Mutating a nanobody against Roseburia acylphosphatase

The nanobody covers a patch of Roseburia acylphosphatase made up of a helix, the loop that follows it and the edge of a beta sheet. Every structure and binding effect described here comes from computation rather than measurement.

Target sequence: MSENRKIRVFYQFNGYVQGVGFRYRMSHLAGYFGVTGWVRNEYDGSVQAELQGLPEEIDMIIQRLCQDRYIEICSMDRKELPLDETERGFHVKY

Starting nanobody sequence: QVQLVESGGGLVQAGGSLRLSCAASGYTSGIVNEGWYRQAPGKERELVAGISVRRGRAYYADSVKGRFTISRDNAKNTVYLQMNSLKPEDTAVYYCAAYAFGPIITQYWGQGTQVTVSS

Computed backbone of the complex, before any changes:
């Protein structure tokens, strides 16, 4: 049942998102909710991520990041992706 | 629901200035960031500038840094884009966008306003 409601989304986050604990906070929250995927800093100063799980849990992760003391998300780009049925865990990528 | 209405587009000569406005209405208390995107013919839509609502921090694409300024009037729920030193390559349809929290995060878009910069 919950597997049939899973989505996979790509996000690019722009703003004050590097050097502020963004990747580690997202990884911690993803582990808490059981959301799988990855997060990576990009050379242009943005952060990219893919998140797979229940839509409401993915949205809670984003909401918690927007409420962080040091993170400032000035814009977000979102794209839905096909599920990766084999994915396990959430990883911080280089 | 949030509705976004852009205004201020038009034709301007290179080196000139325009000020775009984006008025938000509806349930605006959930908006977390607002910004401007643009799309030129044959190109993908690109971010121009964004602003976080909580602290008013601005972010700019490299191609517009130093020429464009984003700002927000909280009392009017309106975001502005002051565009100075305009170049022909700034010609595009400019879209206002906002992300808002509710039961789910939703992105809202305006209808777009044409900016044309002539040589």
């Amino acid at each position: 049942m919950s597997e049939n409601r899973k989505i996979r989304v790509f996000y690019q986050f722009n703003g004050y998102v590097q050097g502020v604990g963004f990747r580690y906070r997202m990884s911690h929250l993803a582990g808490y909710f059981g959301v799988t995927g990855w997060v990576r800093n990009e050379y242009d100063g943005s952060v990219q991520a893919e998140l797979q799980g229940l839509p409401e849990e993915i949205d809670m992760i984003i909401q918690r990041l927007c409420q962080d003391r040091y993170i400032e998300i000035c814009s977000m780009d979102r794209k839905e992706l096909p599920l990766d049925e084999t994915e396990r865990g959430f990883h911080v990528k280089y | 629901q949030v509705q976004l209405v852009e205004s201020g587009g038009g034709l301007v000569q290179a080196g000139g200035s325009l000020r775009l406005s984006c008025a938000a209405s509806g349930y605006t208390s959930g908006i977390v960031n607002e910004g401007w995107y643009r799309q030129a013919p044959g190109k993908e839509r690109e971010l121009v500038a964004g602003i976080s609502v909580r602290r008013g921090r601005a972010y700019y694409a490299d191609s517009v840094k130093g020429r464009f300024t984003i700002s927000r009037d909280n009392a009017k729920n309106t975001v502005y884009l002051q565009m100075n030193s305009l170049k022909p390559e700034d010609t595009a349809v400019y879209y206002c966008a906002a992300y808002a929290f509710g039961p789910i995060i939703t992105q809202y878009w305006g209808q777009g306003t044409q900016v044309t910069v002539s040589s």

Both chains are numbered sequentially, without an antibody numbering scheme. The binder's CDR3 lies against target D59, I62, Q63 and C66 in the helix, and its CDR2 meets the loop around target E72. CDR1 and framework residues line the target strand from C74 to D77. The starting design is the first baseline.

Round 1 tests G50->W in CDR2, which is expected to reduce affinity sharply. The binder's glycine only grazes target C74, and with tryptophan no reliable bound arrangement emerges. There is probably too little room for so large a ring.

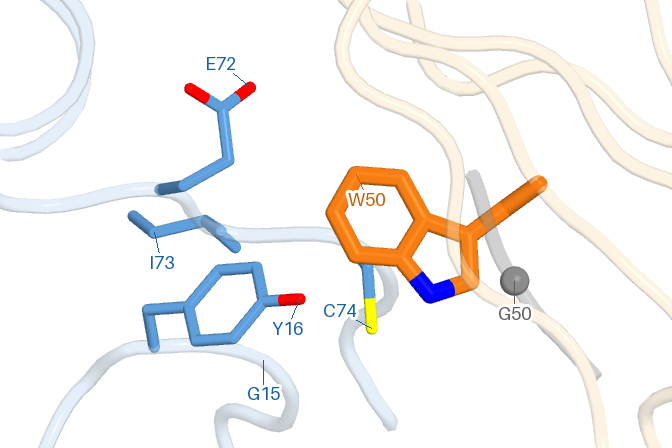
G50->W near target E72, I73 and C74, with the old side chain in gray, the new one in orange and target residues in blue. Dashes in these pictures mark polar contacts in a single prediction; the discussion ignores those that don't recur across predictions.

In round 2, I105->F in CDR3 is computed to be favorable. The isoleucine packs against target D59 and I62, with a backbone hydrogen bond to D59. Phenylalanine gives up that bond but keeps the packing and reaches target M76, while binder V32 gains contact with target C66. Bridging nonpolar side chains of the helix and strand plausibly explains the gain. This design becomes the baseline.

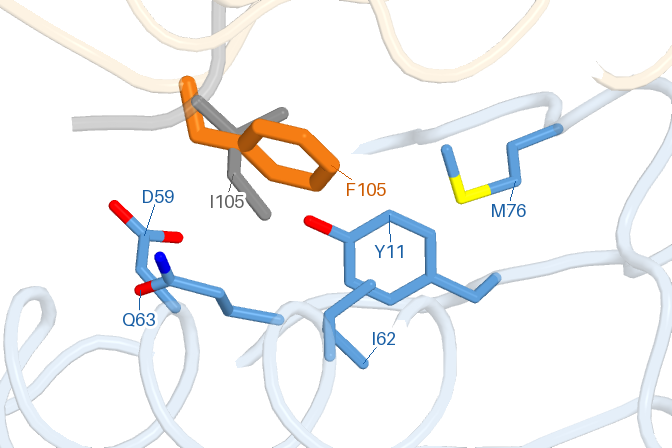
I105->F among target Y11, D59, I62, Q63 and M76.

Round 3 makes Q107->E in CDR3, and is expected to reduce affinity. The glutamine lightly brushes target M76 and D77, whereas glutamate holds no lasting contact, and binder F105 loses target I62. Repulsion from the acidic D77 is a likely cause.

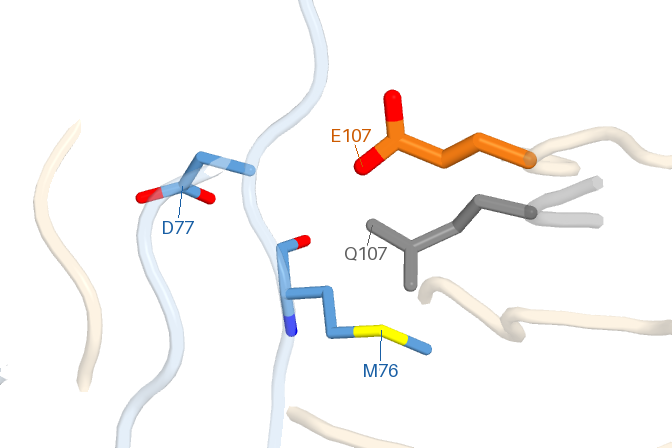
Q107->E beside target M76 and D77.

G50->N, in round 4, is computed to be strongly unfavorable. The glycine's faint contact with target C74 again gives way to a complex that cannot be placed with confidence. Even a modest polar side chain seems too much here.

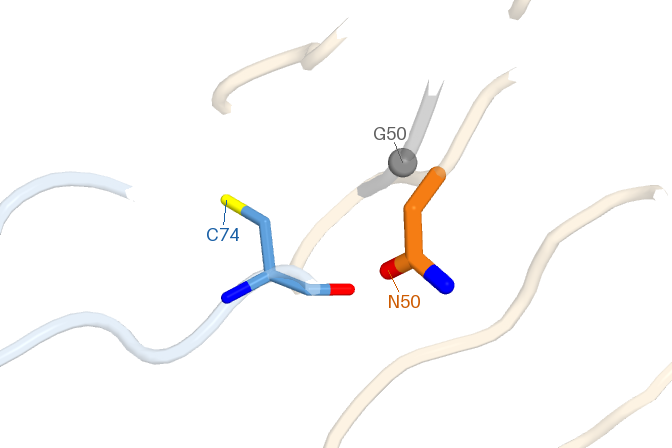
G50->N next to target C74.

Round 5 combines A58->L + F105->M, and a large drop in affinity is expected. In CDR2, binder position 58 keeps its backbone hydrogen bond to target Y16. Methionine at 105 still packs against target D59 and I62 but loses M76, while binder N33 gains target S75. These modest shifts do not explain so large a drop, and neither mutation can be singled out.

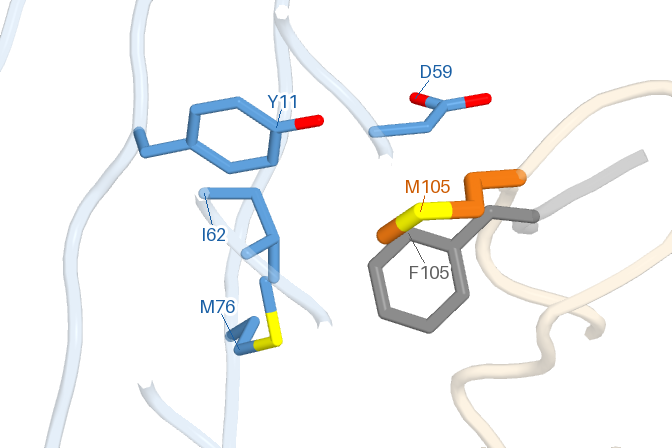
F105->M with target Y11, D59, I62 and M76.

The round 6 pair, G50->N + R57->G, is computed to be highly unfavorable. The asparagine rests on target S75, and binder framework residue L47 loses both S75 and N14. Removing the CDR2 arginine trades packing on target Y16 and E72 for a backbone hydrogen bond to E72, and binder R55 loses its salt bridge there. Since G50->N is very costly alone, the effect of R57->G remains unclear.

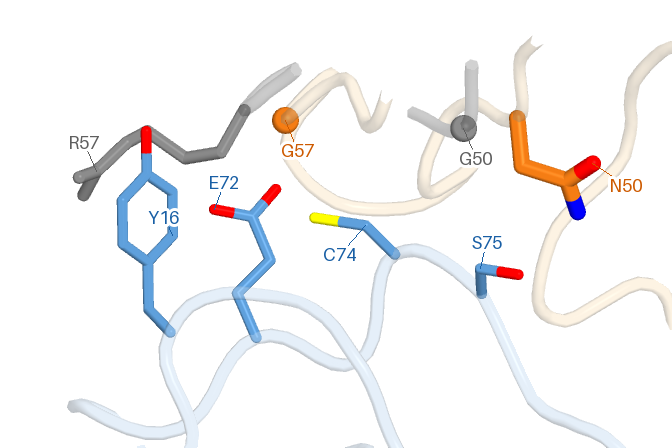
G50->N + R57->G with target Y16, E72, C74 and S75.

For round 7, F105->T + Q107->E is expected to reduce affinity. Threonine hydrogen bonds to target D59 but gives up the ring's packing on D59, I62 and M76. The glutamate now lies against target R78. Lost nonpolar contact may contribute, although Q107->E is already unfavorable by itself.

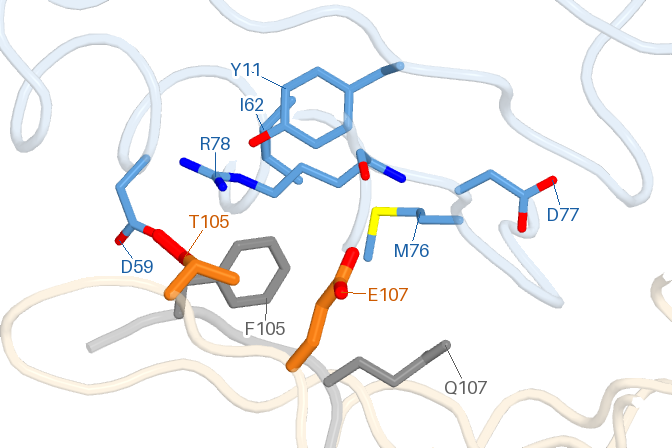
F105->T + Q107->E with target D59, I62, M76, D77 and R78.

Round 8 introduces N33->M + I51->M, computed to be very unfavorable. In CDR1, N33 hydrogen bonds to the backbone of target I73 and packs against C74. Methionine spreads along I73 to M76 but cannot make that bond. In CDR2, position 51 goes from a glancing contact with target C74 to a hydrogen bond between backbones. Elsewhere, binder V32 loses target C66, and binder R55 loses its salt bridge to target E72. The added packing may not repay the lost polar contacts, though the two mutations are not tested separately.

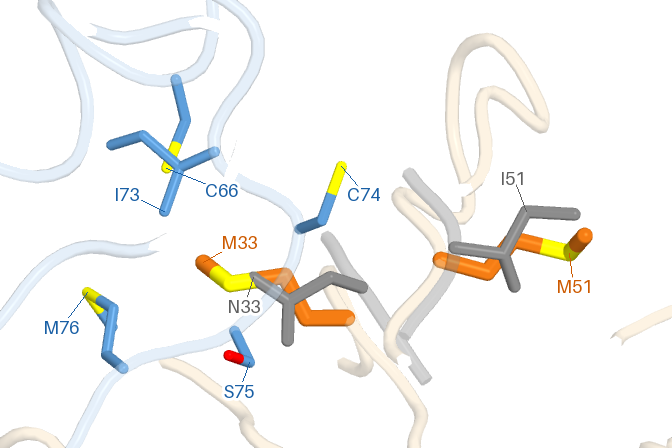
N33->M + I51->M with target C66 and I73 through M76.

With F105->L in round 9, predicted affinity is essentially unchanged. Leucine packs against target D59, I62 and M76, as phenylalanine does. It restores the backbone hydrogen bond to D59, while binder A58 loses its bond to target Y16. An aromatic ring appears unnecessary here. The baseline keeps F105.

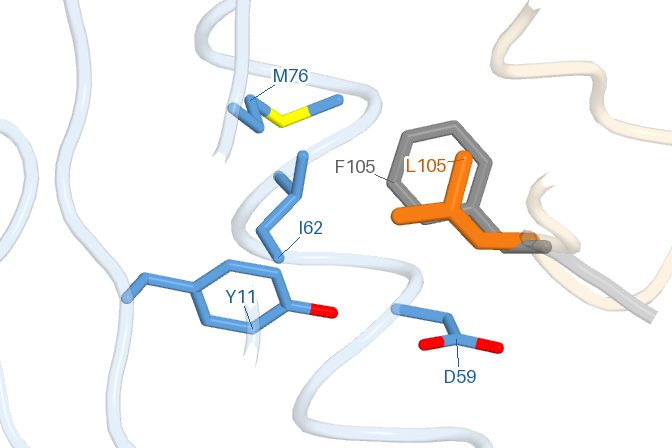
F105->L among target Y11, D59, I62 and M76.

In round 10, G50->V + Y99->V is expected to reduce affinity greatly. In the baseline, G50 skims target C74 and the CDR3 tyrosine packs against target M76, but the mutant has no dependable binding geometry. The result fits crowding at position 50, although shrinking residue 99 could also matter.

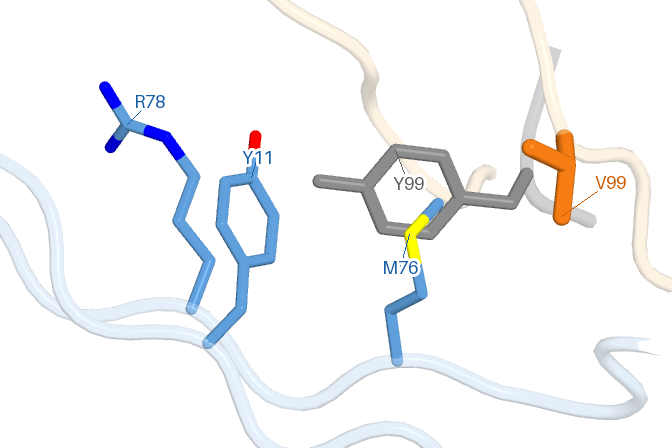
Y99->V near target Y11, M76 and R78.

Round 11 moves an arginine within CDR2 through S52->R + R55->N, which is computed to be unfavorable. Where serine hydrogen bonds to target E72, the new arginine forms a salt bridge and also bonds to the backbone of C66, D68 and I71. Asparagine at 55 hydrogen bonds to E72 but surrenders the original salt bridge and the hold on target R69. Binder R57 gains a salt bridge to E72, and binder V32 loses target C66. The contacts give no clear reason for the decline.

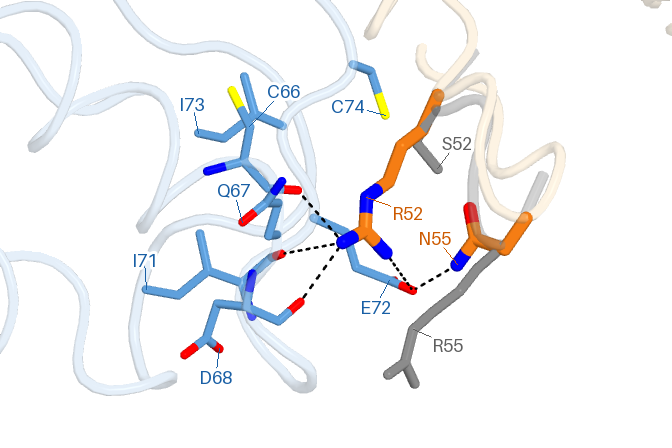
S52->R + R55->N with target C66, D68, I71 and E72.

Y99->F + F105->L, in round 12, is expected to enhance affinity. Without the tyrosine hydroxyl, the ring at 99 keeps target M76 and also packs against R78. Leucine at 105 retains target D59 and I62, releases M76, and makes backbone hydrogen bonds to D59 and R78. Binder A58 again loses its bond to target Y16. Because F105->L alone is neutral, the gain points to Y99->F, at least alongside leucine, perhaps because a nonpolar ring settles better against M76. Both mutations enter the baseline.

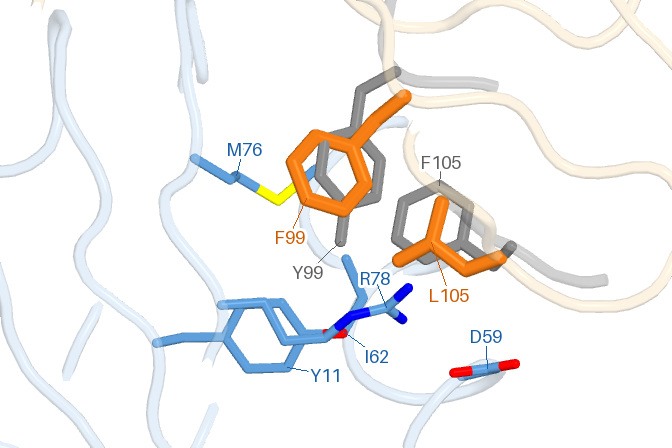
Y99->F + F105->L with target D59, I62, M76 and R78.

Round 13 tries F101->L in CDR3, and the change is computed to be unfavorable. The phenylalanine covers target D59, I62 and Q63, while leucine reaches only Q63. Binder A58 regains its bond to target Y16, but this apparently does not offset the reduced coverage of the helix.

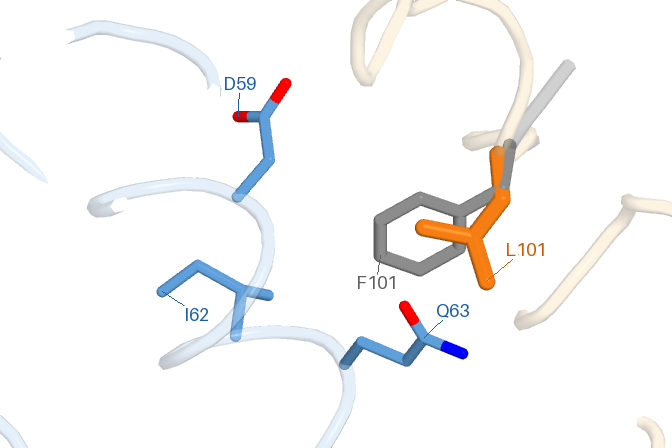
F101->L facing target D59, I62 and Q63.

Affinity is also expected to fall with F101->G in round 14. Glycine keeps no stable contact with the target. Binder N33, A58 and F99 pick up target S75, Y16 and Y11, respectively, yet these additions seem unable to replace a broad ring on the helix.

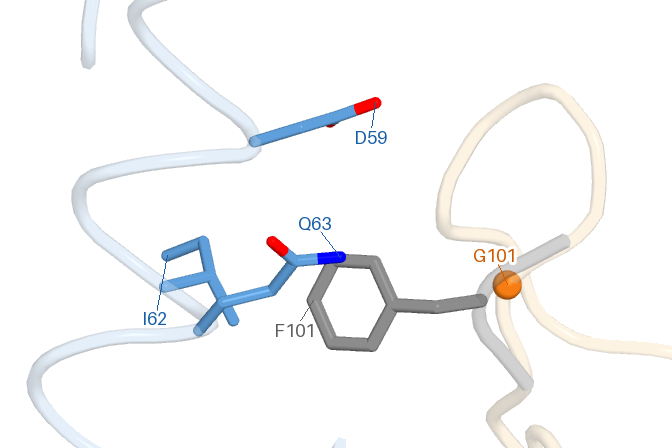
F101->G facing target D59, I62 and Q63.

In round 15, R55->H + F101->R is computed to be severely unfavorable. Histidine still touches target E72 but lacks the arginine's salt bridge and its hydrogen bonds to the backbone of D68 and R69. Arginine at 101 contacts only target Q63, and binder R54 and L105 lose hydrogen bonds to target C66 and R78, respectively. Loosening the hold on both loop and helix may account for the size of the loss.

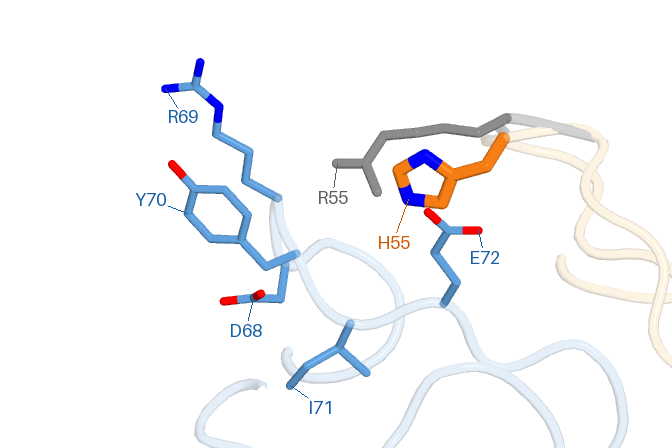
R55->H beside the target loop from D68 to E72.

Round 16 tests Q107->K, which is expected to leave affinity about the same. The glutamine just reaches target M76 and R78. Lysine hydrogen bonds to the backbone of M76 and forms a salt bridge with D77, against which binder Y37 now packs. The cost of stripping water from these charges may cancel their attraction. The baseline keeps Q107.

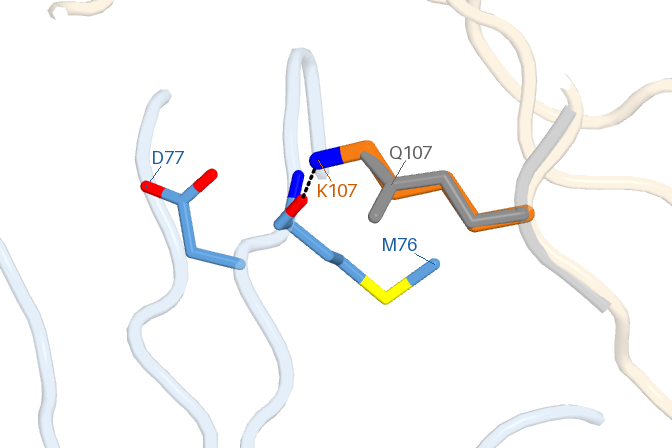
Q107->K beside target M76 and D77.

The best design is the one from round 12, which differs from the start by Y99->F + I105->L. Its predicted affinity is much better than that of the starting nanobody, and its modelled interface is moderately confident.

Final nanobody sequence: QVQLVESGGGLVQAGGSLRLSCAASGYTSGIVNEGWYRQAPGKERELVAGISVRRGRAYYADSVKGRFTISRDNAKNTVYLQMNSLKPEDTAVYYCAAFAFGPILTQYWGQGTQVTVSS

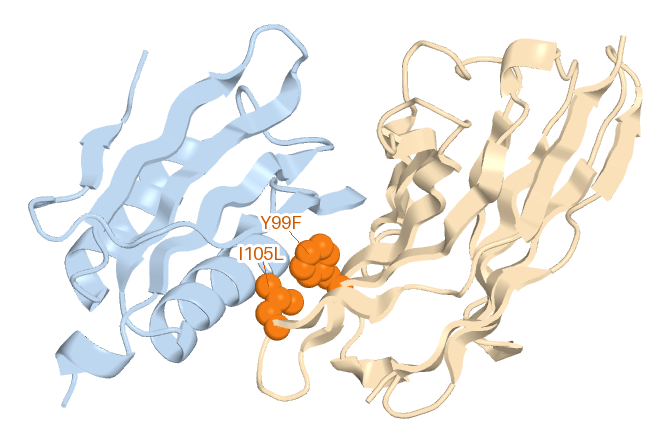
The final complex, with the target in pale blue, the binder in pale orange and the side chains that differ from the start as orange spheres.

For this target, the predictions favor a nonpolar CDR3 spanning helix and strand. That means phenylalanine at binder 99 against target M76 and R78, phenylalanine at 101 over target D59, I62 and Q63, and leucine or phenylalanine at 105 near target I62. They also support keeping binder R55 at target E72 and the neighboring loop backbone, and binder N33 at the backbone of target I73, although these two are changed only in paired mutations. Binder position 50, beside target C74, does best as glycine. The changes to avoid are adding a side chain at 50, shrinking the ring at 101, and placing an acid at 107 near target D77, where lysine is tolerated but brings no predicted gain.